# Side-chain replacements in a minibinder against a plasmid stabilization system protein

The target was a plasmid stabilization system protein from Actinomycetes.

Target sequence: MNWHVSRSPHTIDAILGLPVEAQLALLDLIEALEVDPYAVSEPYGIDDKITRQASFGEHGLLVMLVNPLTSRITPLSFMWTG

Starting minibinder: SREEREVAEQLAAVIKKFFKEKSGEEITPMDSADEVLELGSALMFIDPNHKEARRLYDKLEEIVKSQ

The predicted pose of the binder on its target:
């Protein structure tokens, strides 16, 4: 099954606001998410089966919606603590 | 259209409030009606009894399909 990580203009702008190290690590995560998001993510808070989190690099956390009805992944927030 | 934009903005506001209250997350701004509908479907999956979200979702979907 092919998953698609949404890349709206605002999502792209948020990504470009990250340090280059974080951007490179996030590209690796996105590639893995498009193969199997459940393999690389965990529930974010109480498991509602949609809201999930995944780390990228040593300092990154992506919070996202993983919608199995549409096979689409929508980033909600990016954190980089490096 | 103006009606599409107004309904999409209303649903986007409901979505932002929902995820802020549920998870503390500030949602990146939504750029299109399709994106708002996608996030609305996720909201309704999590909370199927969310009447305001369902009402706005159904209205926006109807407007989009009629174009």
């Amino acid at each position: 099954m092919n998953w698609h990580v949404s890349r709206s203009p605002h999502t792209i702008d948020a990504i470009l606001g990250l340090p280059v190290e974080a951007q490179l690590a996030l590209l690796d995560l996105i590639e893995a998410l498009e193969v199997d998001p459940y393999a690389v993510s965990e529930p974010y808070g109480i498991d509602d089966k949609i809201t999930r989190q995944a780390s990228f690099g040593e300092h990154g956390l992506l919070v996202m919606l993983v919608n199995p009805l549409t096979s689409r992944i929508t980033p909600l927030s990016f954190m980089w603590t490096g | 259209s103006r009606e599409e934009r107004e309904v999409a903005e209303q649903l986007a506001a409901v979505i932002k409030k929902f995820f802020k209250e549920k998870s503390g997350e500030e949602i990146t701004p939504m750029d299109s009606a399709d994106e708002v509908l996608e996030l609305g479907s996720a909201l309704m999956f999590i909370d199927p009894n969310h009447k305001e979200a369902r009402r706005l979702y159904d209205k926006l979907e109807e407007i989009v399909k009629s174009q």

Nothing was measured at the bench; all structures and effects on binding were predicted by a model.

## I46F

In the binder's second helix, I46 rested against target D48 and I50. With phenylalanine in its place, the variant ranked lower than the start, which remained the working design. The complex could not be modelled with confidence, so a poor fit of the larger ring was only a possibility.

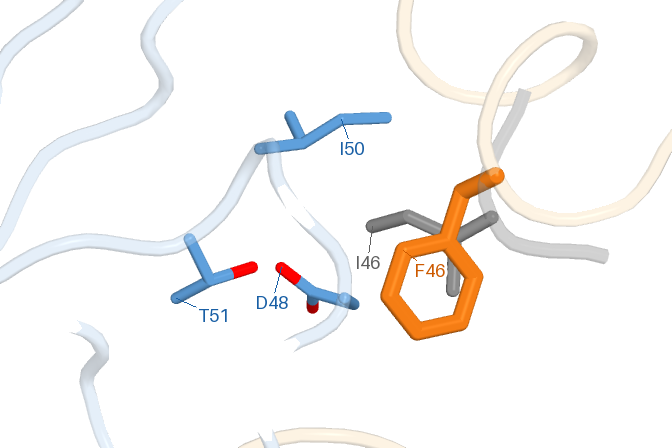
Binder replacement I46F, with the old side chain in gray, the new one in orange and target D48, I50 and T51 in blue. Only one of the repeated predictions is pictured each time, with dashes for its possible hydrogen bonds; only those that persist from model to model count as bonds in the text.

## P29I

Binder loop residue P29, which lay against target H10, was replaced by isoleucine. The variant scored about level with the working design and was not kept. Isoleucine only grazed target H10, T11 and T74, suggesting that the proline's packing contributed little.

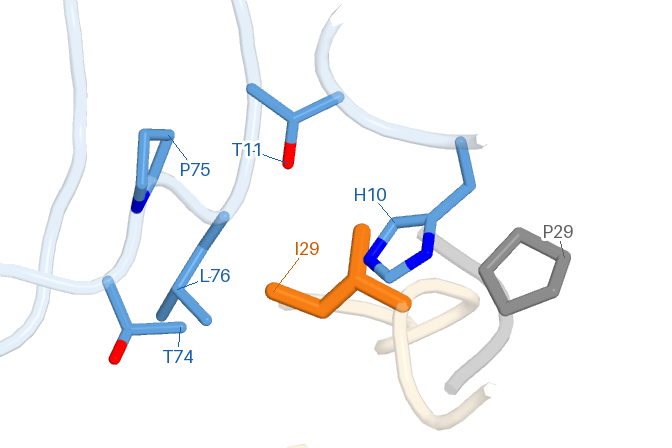
P29I beside target H10, T11 and T74.

## E35F

Phenylalanine replaced E35, a residue of the binder's second helix in marginal contact with target S8. This was predicted to diminish binding, and glutamate stayed. No reliable arrangement of the complex emerged, and the slight original contact did not explain the loss.

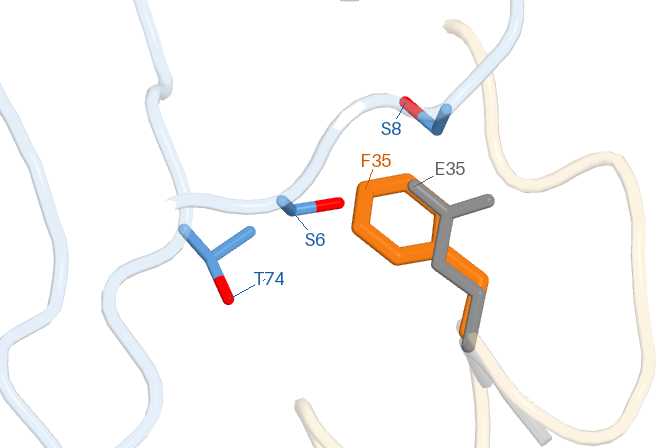
E35F with target S6, S8 and T74.

## E25V

In the binder's loop, E25 hydrogen-bonded to target Y44 and S77 and lay against Y44 and V63. A variant with valine there was expected to be a stronger binder and became the working design.

V25 touched target Y44 and L76. The glutamate's hydrogen bonds disappeared, as did the salt bridge from binder K22 to target D48 and the contact of binder S23 with target Y44. A compact nonpolar group probably suited this largely hydrophobic patch better than a carboxylate, which is costly to remove from water.

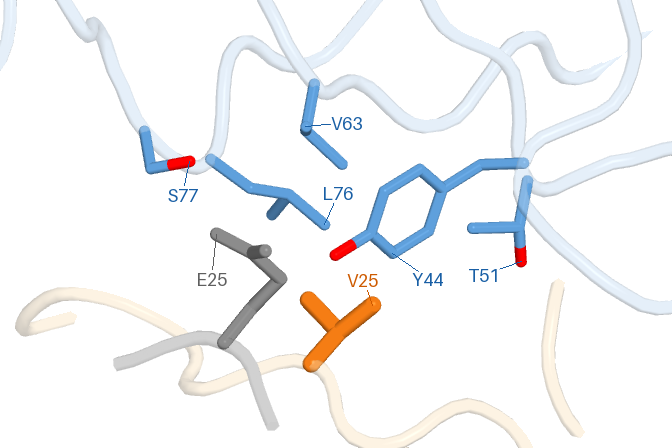
E25V among target Y44, V63, L76 and S77.

## S23R

S23, in the binder's first helix, only brushed target Y44, D48 and T51. Its replacement by arginine was predicted to boost binding and was carried forward with V25. R23 formed a salt bridge with target D48 and leaned on T51. Its length and positive charge apparently engaged an acidic group that serine could scarcely reach.

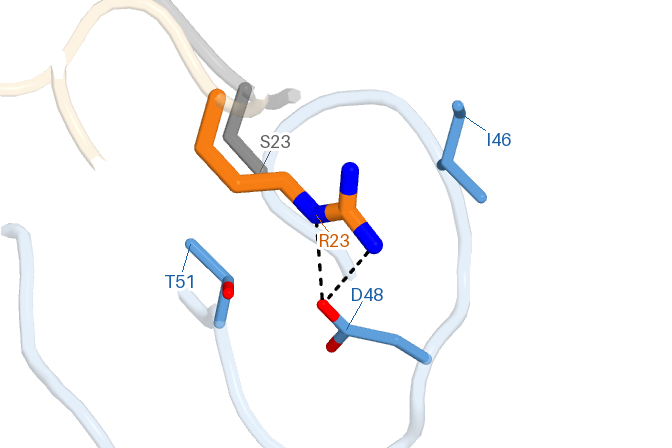
S23R near target I46, D48 and T51.

## R23H

Histidine was substituted for binder R23, the partner of target D48 and T51. The variant scored below the working design and was set aside. H23 hydrogen-bonded to target D48, T51 and the Y44 backbone and touched Y44 and T51, while binder D31 gained a hydrogen bond to target S8. These bonds seemingly did not compensate for the lost salt bridge, histidine being shorter and mostly uncharged.

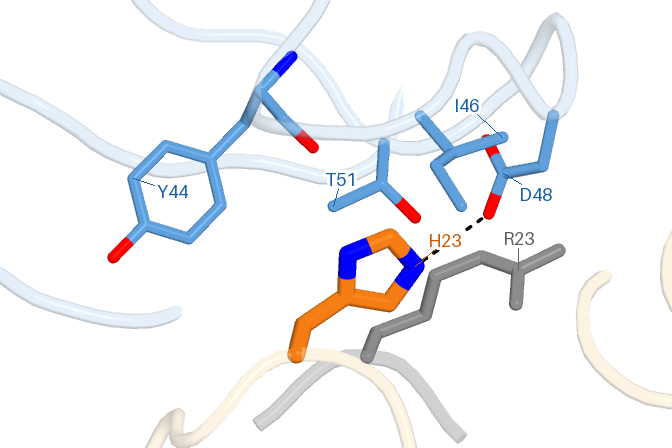
R23H with target Y44, D48 and T51.

## I46M

Binder I46, in contact with target D48 and I50, was changed to methionine. The variant ranked far lower, so isoleucine was retained. M46 held on to target I50 but lost D48, and new contacts from binder R23 and V25 did not offset the change. Taken with the phenylalanine result, this suggested a need for isoleucine's compact, branched shape beyond hydrophobicity alone.

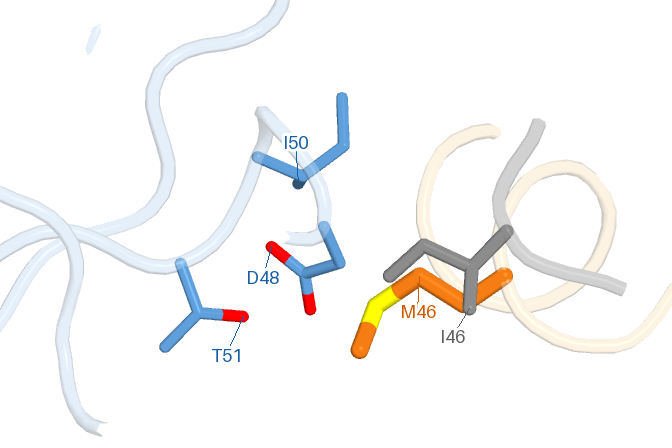
Binder I46M beside target D48, I50 and T51.

## E38K

E38, in the binder's second helix, hydrogen-bonded to target N67 and T70 and lay against these residues and R72. Reversing its charge with lysine was predicted to diminish binding sharply, and the working design stood. The model gave no dependable placement, but repulsion from target R72 was a plausible cause.

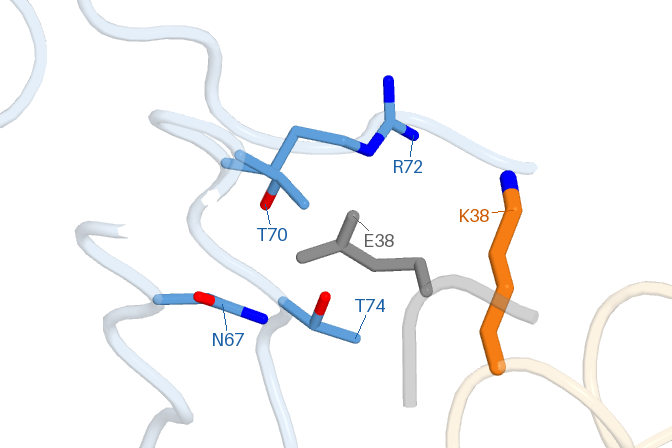
E38K with target N67, T70 and R72.

## F45V

Valine replaced F45, whose ring extended from the binder's second helix to target I50 and L69. Predicted binding was essentially unchanged, and phenylalanine stayed. Valine reached the same target residues, while binder V25, T28 and D31 picked up contacts elsewhere. An aromatic ring thus seemed dispensable on this nonpolar surface.

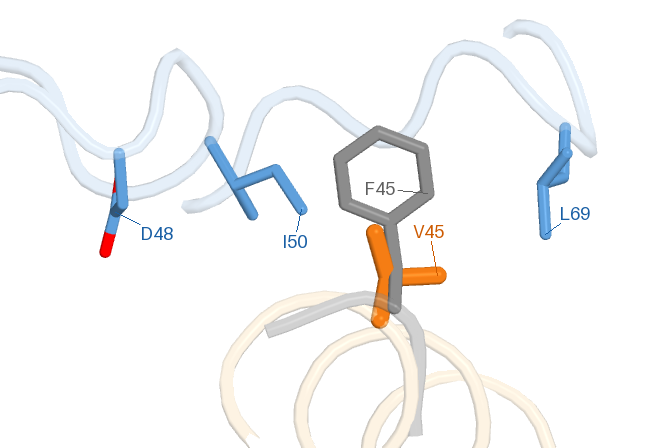
F45V next to target I50 and L69.

## A42D

A42, in the binder's second helix, made only faint contact with target I50 and N67. The aspartate variant was expected to be a much weaker binder and was dropped. Its bound structure was uncertain; a charge next to target I50 may have been hard to accommodate.

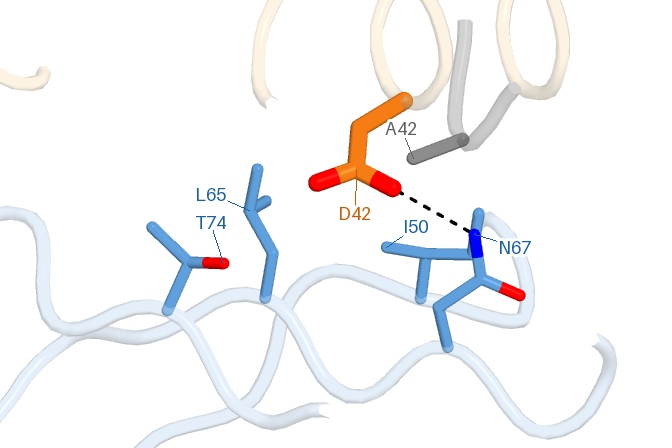
A42D among target I50, L65, N67 and T74.

## R23F

Binder R23, which paired with target D48 and rested on T51, was exchanged for phenylalanine. This variant scored far below the working design, which kept arginine. No trustworthy complex was obtained. As with histidine, loss of the charge pair probably mattered, and phenylalanine could not offer side-chain hydrogen bonds in return.

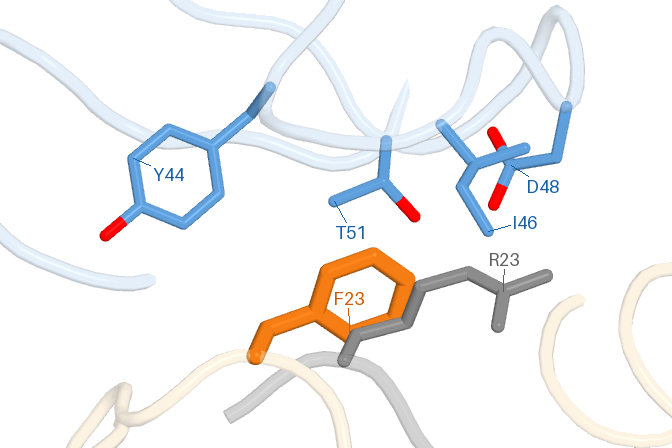
R23F near target Y44, D48 and T51.

## E38N

Asparagine took the place of binder E38, which hydrogen-bonded to target N67 and T70 and also touched R72. The variant ranked far higher and became the working design, with R23 and V25 retained.

N38 preserved those hydrogen bonds, added a backbone hydrogen bond with target N67 and lay against T70 and R72. Binder D34 gained a salt bridge to target R72, and binder T28 settled against target H10 and L76, although binder D31 lost its hydrogen bond to H10. The shorter, neutral amide may have let the helix seat more closely while freeing R72 to pair with D34.

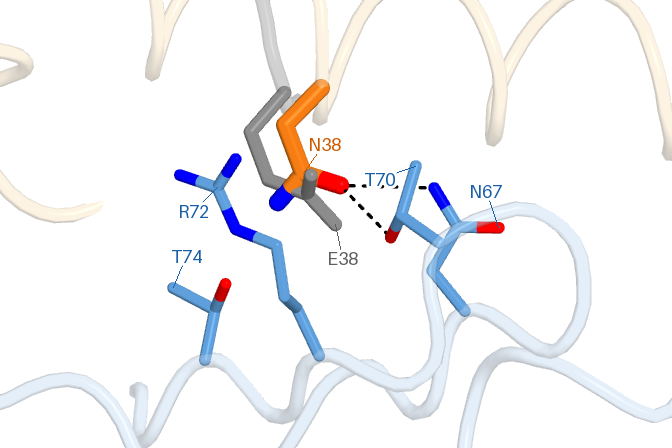
E38N with target N67, T70, R72 and T74.

## V25M

Binder V25, lying against target Y44 and L76, was changed to methionine. The replacement was predicted to diminish binding and was not adopted. M25 kept those neighbors and extended to target T51 and L65, and binder F19 also reached T51. The wider contact did not explain the result, though ordering a long, flexible chain may have carried a cost.

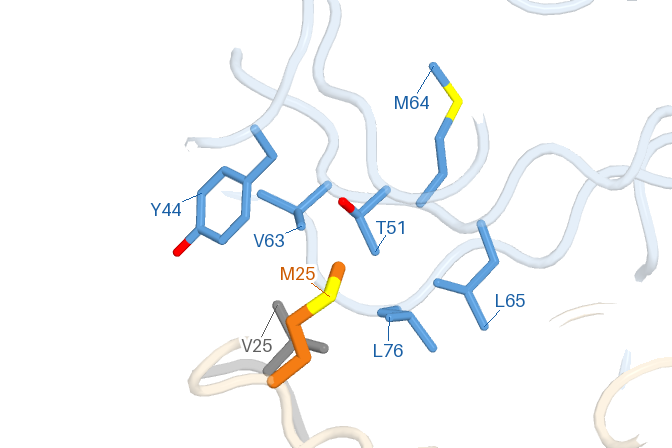
V25M among target Y44, T51, L65 and L76.

## A42V

Valine was introduced at binder A42, which scarcely met target I50 and N67. The variant scored below the working design, and alanine stayed. V42 made fuller contact with both residues, but binder F45 lost a contact it had in the working design with target P68. The added bulk may have propped the helix away from the target.

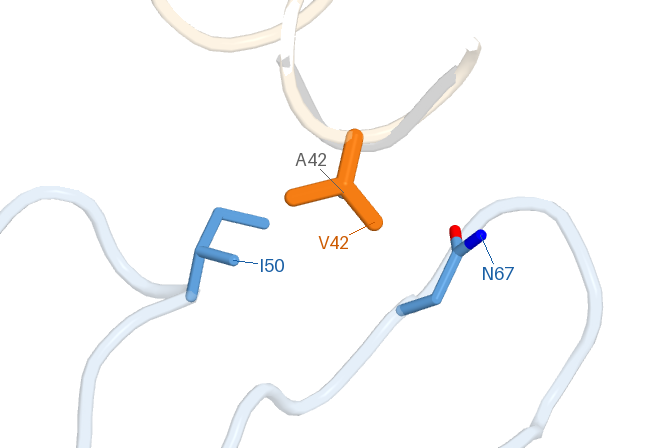
A42V beside target I50 and N67.

## F19M

F19, in the binder's first helix, rested on target L65. With methionine there, the variant was expected to be a far weaker binder and was discarded. M19 only skimmed target T51 and L65, while binder T28 and F45 lost their respective contacts with target L76 and P68. The rigid ring probably supplied packing that also steadied other parts of the interface.

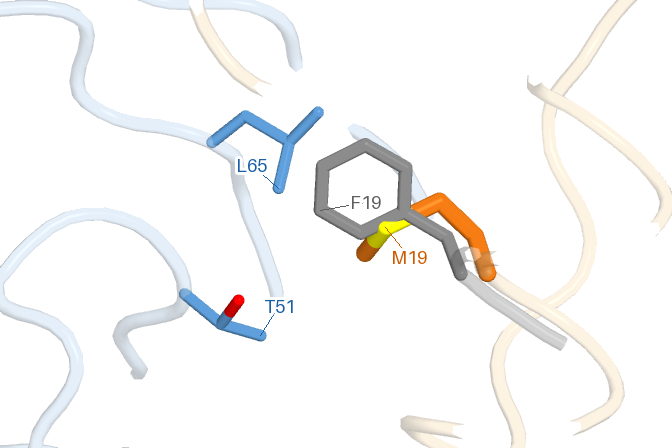
F19M with target T51 and L65.

## F45Y

Binder F45, then touching target I50, P68 and L69, was replaced by tyrosine. The variant ranked alongside the working design, which was left unchanged. Y45 kept these contacts and added target K49. Together with the valine result, this suggested a tolerant position, provided that nonpolar contact with target I50 and L69 persisted.

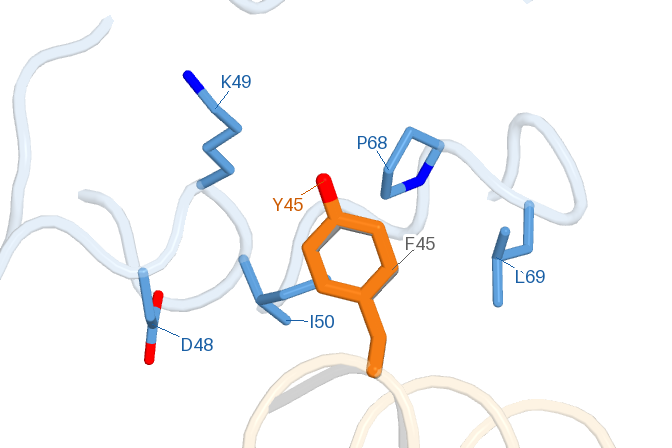
F45Y near target K49, I50, P68 and L69.

## N38W

Tryptophan replaced binder N38, the hydrogen-bonding partner of target N67 and T70 and a neighbor of R72. The variant scored far below the working design, so asparagine remained. W38 retained the backbone bond and the packing against target T70 and R72, but lost the side-chain hydrogen bonds. The salt bridge from binder D34 also vanished, along with contacts from binder T28 and F45. The bulky ring likely disrupted a polar network suited to a small amide.

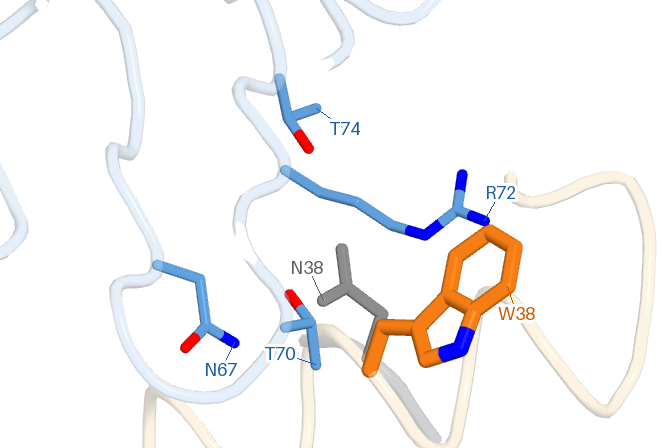
N38W beside target N67, T70 and R72.

## A42K

Binder A42, at the edge of contact with target I50 and N67, was changed to lysine. This was predicted to diminish binding greatly and was not kept. The complex could not be reliably modelled. Considered with aspartate and valine, lysine pointed to a confined site that tolerated bulk poorly and charge even less.

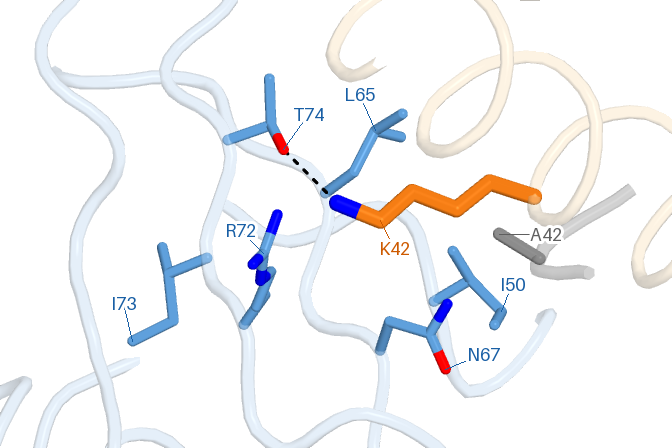
A42K among target I50, L65, N67 and R72.

## The design with S23R, E25V and E38N

The best design overall combined S23R, E25V and E38N. It ranked far higher than the start, and its interface was predicted with confidence.

Final sequence: SREEREVAEQLAAVIKKFFKEKRGVEITPMDSADEVLNLGSALMFIDPNHKEARRLYDKLEEIVKSQ

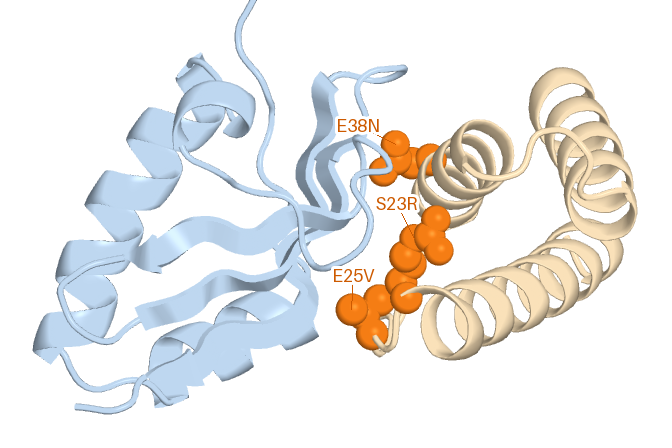
The whole final complex, with the target in pale blue, the binder in pale orange and the side chains that differ from the start as orange spheres.

## What the predictions favored

At the polar sites, the predictions favored a small, neutral amide at binder position 38, hydrogen-bonded to target N67 and T70, with binder D34 paired to target R72. At binder position 23 they preferred a long, positive side chain that reached target D48.

At the nonpolar sites, shape appeared to matter. The preferred binder residues were aromatic F19 against target L65, compact V25 against target Y44 and L76, and branched I46 against target D48 and I50. Alanine was favored at binder position 42. Binder position 45 accepted valine or tyrosine, and position 29 accepted isoleucine, without clear gain.

The binder replacements to avoid were bulk or charge at 42, lysine or tryptophan at 38, histidine at 23, phenylalanine at 23, 35 or 46, and methionine at 19, 25 or 46. Additional contacts alone did not ensure stronger predicted binding; the favored side chains seemed to match their sites in size, shape and charge.